# Editing a minibinder against peptidylprolyl isomerase

The target is a peptidylprolyl isomerase from Micromonas.

Target sequence: MPPTLELQIERAGDGKNYPKKGDNVSVHYTMRLSSGREVDNSYKRKTPFRFRVASGQVVKGWDQAVTQLSVGEKATTTFPANLAFGRTGLPGLIPPNQDLNVTLELVSIETDADVEAMLTGDDSFAVAE

Starting binder: SSAEAAQAALFTMLINFIRQFREGKLDREDLAFFARALRIFERIPLPRTPEMERVARESRRVIEERARQ

The predicted pose of the binder on its target:
Amino acid sequence: MPPTLELQIERAGDGKNYPKKGDNVSVHYTMRLSSGREVDNSYKRKTPFRFRVASGQVVKGWDQAVTQLSVGEKATTTFPANLAFGRTGLPGLIPPNQDLNVTLELVSIETDADVEAMLTGDDSFAVAE
Amino acid sequence: SSAEAAQAALFTMLINFIRQFREGKLDREDLAFFARALRIFERIPLPRTPEMERVARESRRVIEERARQ
């Protein structure tokens, strides 16, 4: 069996709608170093983070975790460094070979039409006649 | 590669930060994290696309504007 991230479910989702490769998703998250230092927290901003699954936009751990979540599901897990920022880290922010403690919540799965509407709708609404 | 993955992840992070700034959602700690992410992004030894250059410029403008307030 290939290694798979083990998720500890904090809140069950709908049990039906799981993201697939290429889907656009919105997630809430927290990210902590193994020391406990919080690096980032989308809940404080009340705006979900958006990305396309398995398209190289995020670290591999996020892609693996999010595909195990149904919409509305919240889980915690630890990304080993090789599924996070690896030997490089992000100097000044994430040390090399750093495991990350992550909370991840799948807020929504968005179709290509939904994503396009969001990108153009904001501009369109800003220039209403 | 690991550098390419970091570049892509940081680029996505900067885009999300700009959106959140425009929505008024970033506090002082968020802006400090944003500034650190931008500095790291700019130092990755890989070429940047024109879109990446534009995002980096907007990120810098946001960070510098807030620092003056």

Every structure and effect described here comes from computational prediction, not measurement.

## Mutant 1: L10M

Does L10M impair binding to the target?

Prediction: No, it greatly improves binding, and this mutant becomes the parent.

In the binder's first helix, both leucine and methionine rest against target L90. Nearby, binder S2 and A3 gain hydrogen bonds to target T88. The more flexible methionine may let the helix settle against this loop.

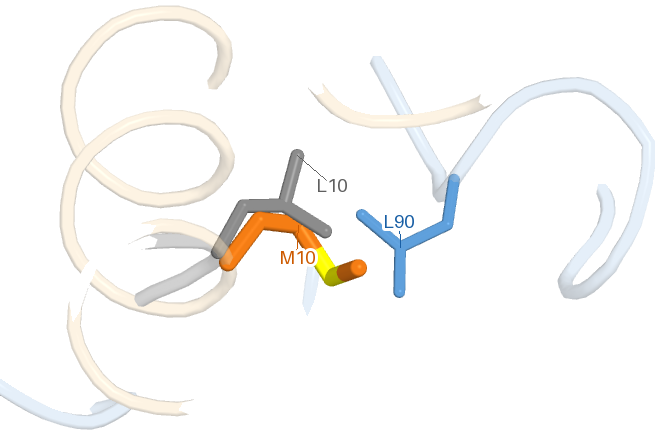
L10M beside target L90, with the old side chain gray, the new one orange and target residues blue. Here and below, any dashes link polar atoms that lie close in one sampled model; only those that persist from model to model count as bonds in the text.

## Mutant 2: M13R

Say we put M13R into this parent. Gain, loss, or no real change in binding?

Prediction: A large loss, so M13 stays.

This first-helix methionine only grazes target Y29, D40 and F49. With arginine, the binder cannot be placed reliably. Perhaps nothing in this parent offsets the cost of partly burying a charge.

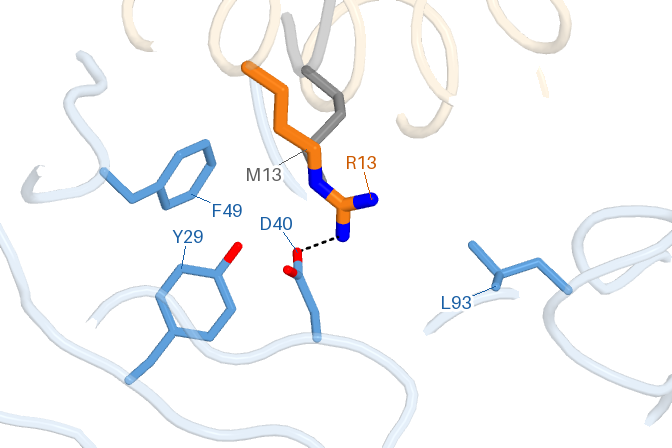
M13R with target Y29, D40, F49 and L93.

## Mutant 3: F17D

Is F17D bad news for binding?

Prediction: Yes, binding suffers badly, and the edit is dropped.

Binder F17, in the first helix, lies against target R45. Aspartate could in principle pair with that arginine, yet no dependable complex emerges. The ring's broad surface probably matters more than an opposite charge.

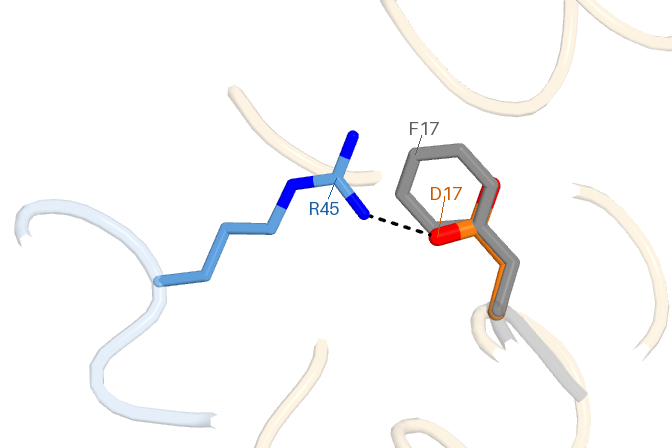
F17D with target R45.

## Mutant 4: A9W

Is binding diminished in the A9W mutant?

Prediction: No, it is greatly enhanced, and L10M/A9W becomes the parent.

Binder A9, in the first helix, touches only target F85. Tryptophan reaches target M31, F49, V58 and W62 as well. Its large ring appears to fill a hydrophobic pocket that alanine leaves mostly empty. Elsewhere, binder D27 gains a salt bridge to target K46.

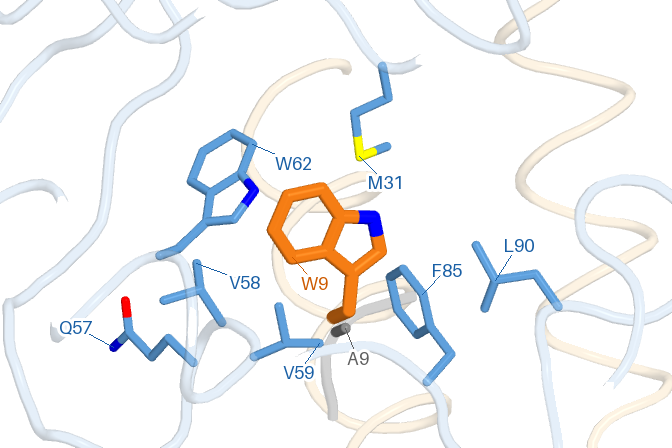
A9W with target M31, V58, W62, F85 and their neighbors.

## Mutant 5: N16R

Where does N16R stand relative to the parent in binding?

Prediction: Far behind, so the parent is unchanged.

From the first helix, binder N16 nestles against target F49 and R50 and hydrogen-bonds to the R50 backbone. Arginine leaves the binding arrangement uncertain. It may be too long for that bond, and target R50 may repel it.

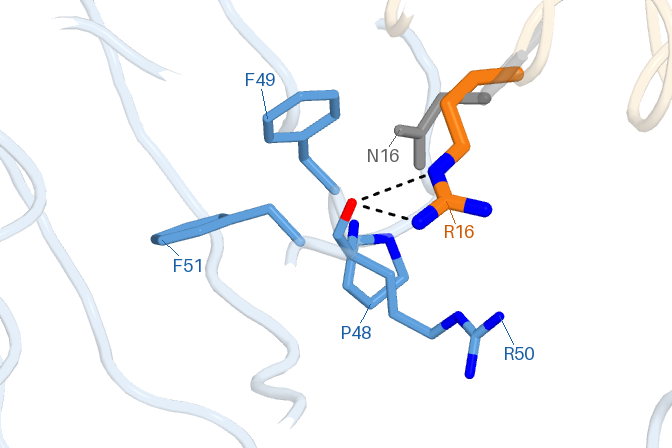
N16R with target P48, F49, R50 and F51.

## Mutant 6: N16K

Could N16K boost binding?

Prediction: No, it likely reduces binding sharply and is discarded.

Again the binder finds no convincing placement. Lysine is slimmer than arginine but still long and positive, and presumably cannot reproduce the short amide's bond to the target backbone.

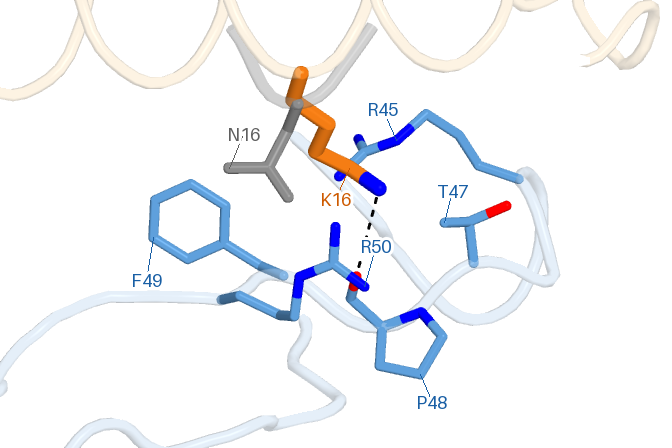
N16K with target R45, T47, P48, F49 and R50.

## Mutant 7: N16D

Does N16D impair binding?

Prediction: Yes, severely, so N16 stays.

Aspartate keeps the contact with target F49 but loses both the packing and the hydrogen bond at R50. It matches asparagine's size but lacks its donor NH2. Since either charge fares poorly, the position seems to need a neutral donor of just this reach.

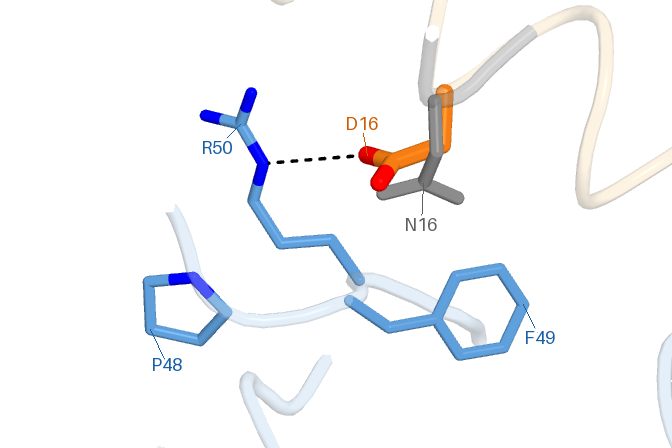
N16D with target P48, F49 and R50.

## Mutant 8: F33A

Say we introduce F33A. Gain, loss, or no real change in binding?

Prediction: No real change, and the parent keeps F33.

This second-helix ring leans on target D40 and L93, whereas alanine makes no lasting contact. Binder R36 also loses its hydrogen bond to target G92. These contacts appear dispensable.

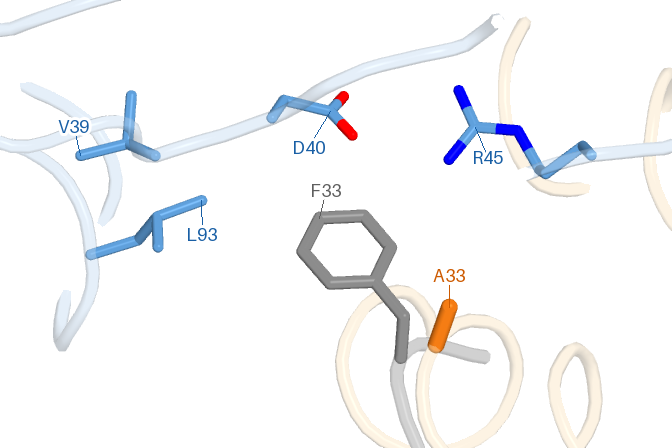
F33A with target V39, D40, R45 and L93.

## Mutant 9: I15M

Is I15M bad news for binding?

Prediction: Yes, binding suffers, so I15 stays.

Neither side chain at this first-helix position touches the target consistently, so direct contacts do not explain the result. The effect may be indirect: among other shifts, binder F17 leaves target R45, and binder D27 loses its salt bridge to target K46.

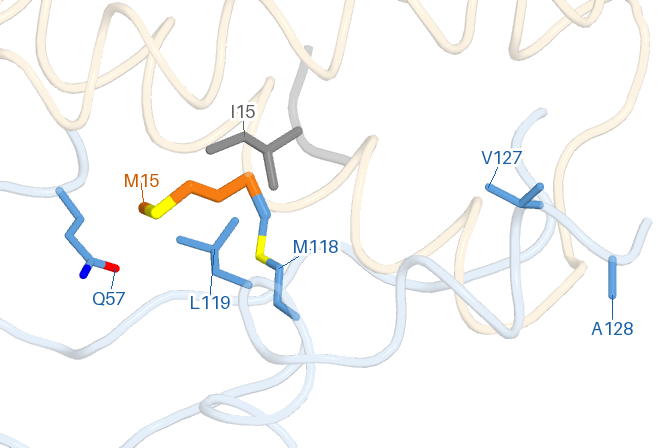
I15M with target Q57, M118, L119, V127 and A128.

## Mutant 10: R54K

Is binding diminished in the R54K mutant?

Prediction: No, it is about the same, and the edit is not kept.

Binder R54, in the third helix, just brushes target F125, and lysine has no regular partner. Preserving the charge at such a peripheral position probably disturbs little.

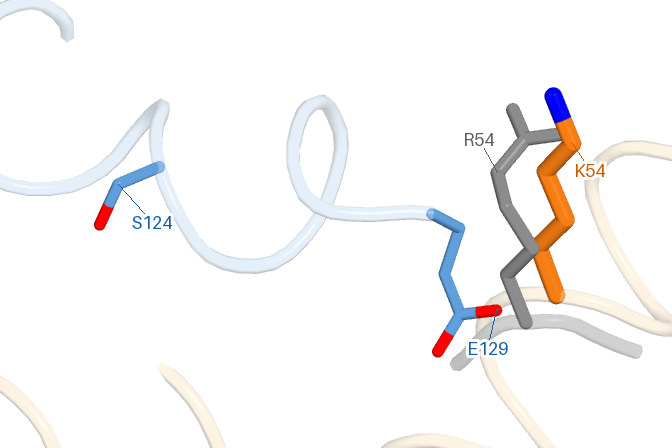
R54K with target S124 and E129.

## Mutant 11: R22W

Where does R22W stand against the parent in binding?

Prediction: About level, so R22 stays.

Late in the binder's first helix, arginine touches target E129, while tryptophan makes no persistent contact. A large ring seems to offer little without a pocket to receive it.

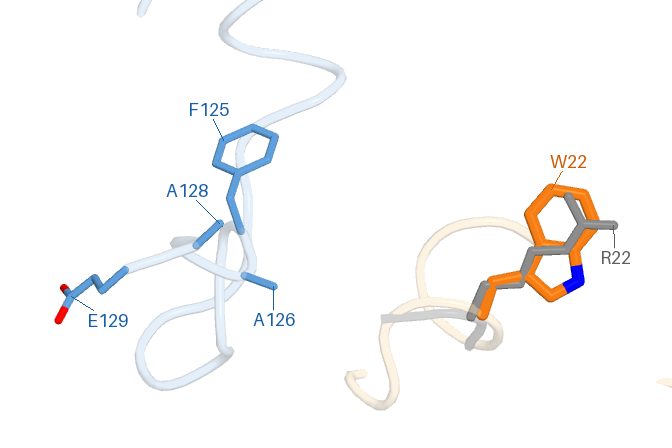
R22W with target F125, A126, A128 and E129.

## Mutant 12: R19H

Could R19H strengthen binding?

Prediction: No, binding likely stays level, and the parent keeps R19.

This first-helix arginine lies against target R50, bringing two positive charges together. Histidine touches target M118 instead. Any relief from repulsion may be offset by losses elsewhere, including binder D27's salt bridge.

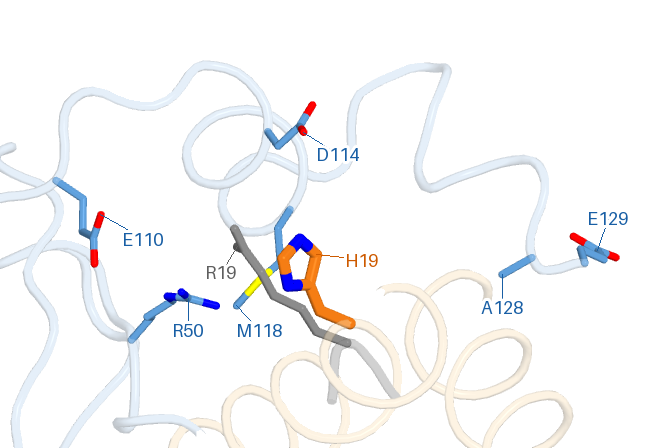
R19H with target R50, M118 and nearby residues.

## Mutant 13: M13R

Does M13R impair binding when the parent carries L10M/A9W?

Prediction: No, it improves binding, and this mutant becomes the parent.

Here binder M13 rests on target F49. Arginine retains that contact and adds a hydrogen bond to target Y29, despite the like charge of target R45 nearby. Binder W9 also gains contacts with target Y29 and V59.

Only A9W separates this design from mutant 2, so the benefit depends on the tryptophan. It plausibly anchors the helix where arginine can find a polar partner.

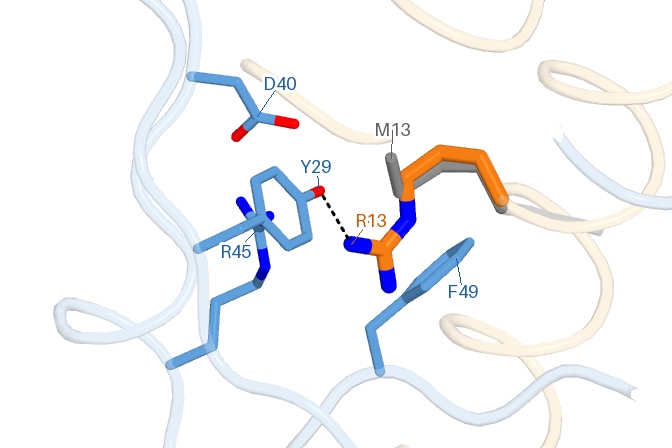
M13R with target Y29, D40, R45 and F49.

## Mutant 14: I44L

Say we add I44L. Gain, loss, or no real change in binding?

Prediction: No real change, so I44 stays.

From a binder loop, isoleucine skims target P91, and leucine sits more fully against it. The extra hydrophobic contact is probably too small to matter.

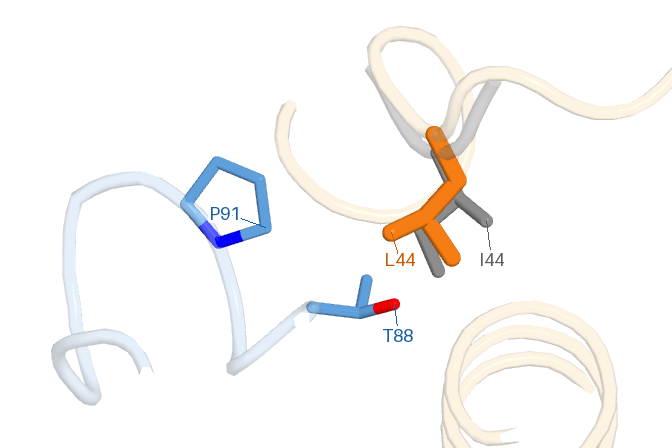
I44L with target T88 and P91.

## Mutant 15: R36Y

Is R36Y bad news for binding?

Prediction: No, it is neutral news, and the parent keeps R36.

At this second-helix position, both residues hydrogen-bond to the backbone of target G92. Tyrosine also meets target L93, but neither its ring nor arginine's charge appears decisive.

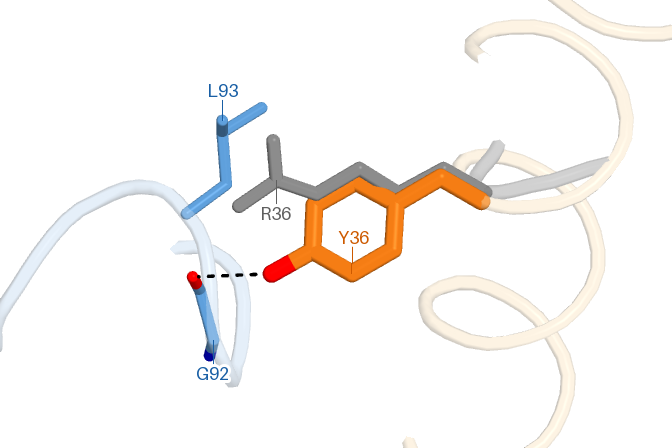
R36Y with target G92 and L93.

## Mutant 16: S2Q

Is binding diminished in the S2Q mutant?

Prediction: Yes, greatly diminished, so S2 stays.

At the start of the binder's first helix, serine hydrogen-bonds to both the backbone and side chain of target T88. Glutamine still touches target G86 but bonds to the R87 backbone instead, and binder W9 loses contact with target Y29 and V59. The longer side chain may nudge the helix out of position.

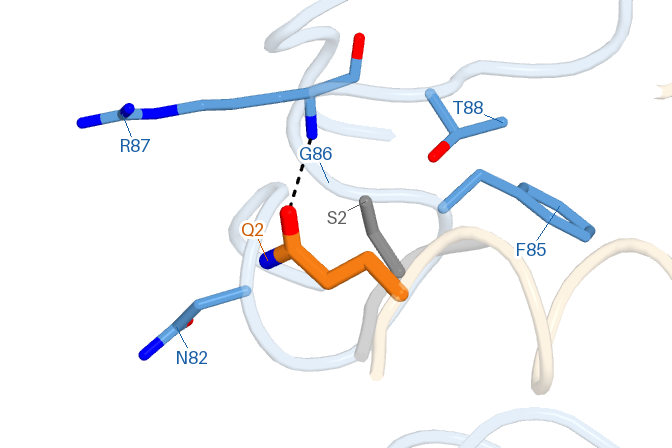
S2Q with target N82, F85, G86, R87 and T88.

## What this target wants from a binder

The best design carries A9W/L10M/M13R and is predicted to bind far better than the start, with a confidently modelled interface.

Final sequence: SSAEAAQAWMFTRLINFIRQFREGKLDREDLAFFARALRIFERIPLPRTPEMERVARESRRVIEERARQ

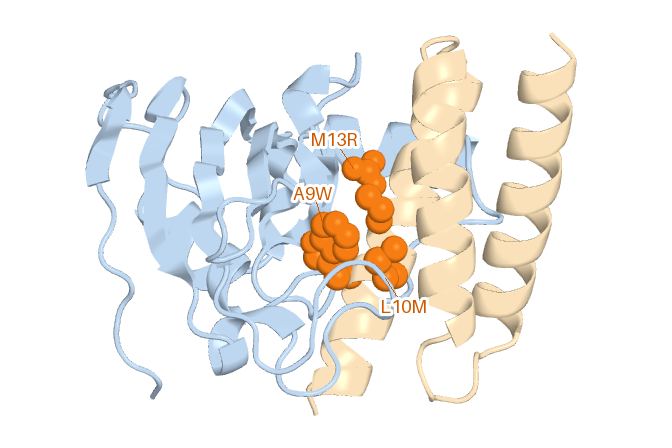
The final complex, with the target pale blue, the binder pale orange and the changed side chains as orange spheres.

The predictions favor an interface carried by the binder's first helix. They favor a large aromatic, tryptophan, at position 9 for the pocket lined by target M31, F49, V58, W62 and F85, and a flexible methionine at 10 against target L90. Arginine at 13 helps only with W9 present.

Around this core, they favor a small hydroxyl at binder position 2 for target T88, a short neutral amide at 16 for the target R50 backbone, and an aromatic ring at 17 against target R45. Binder positions 19, 22, 33, 36, 44 and 54 each tolerate the one substitution tried, without predicted gain.

The predictions argue against charge at binder position 16, aspartate at 17, glutamine at 2 and methionine at 15, as well as arginine at 13 while position 9 is still alanine.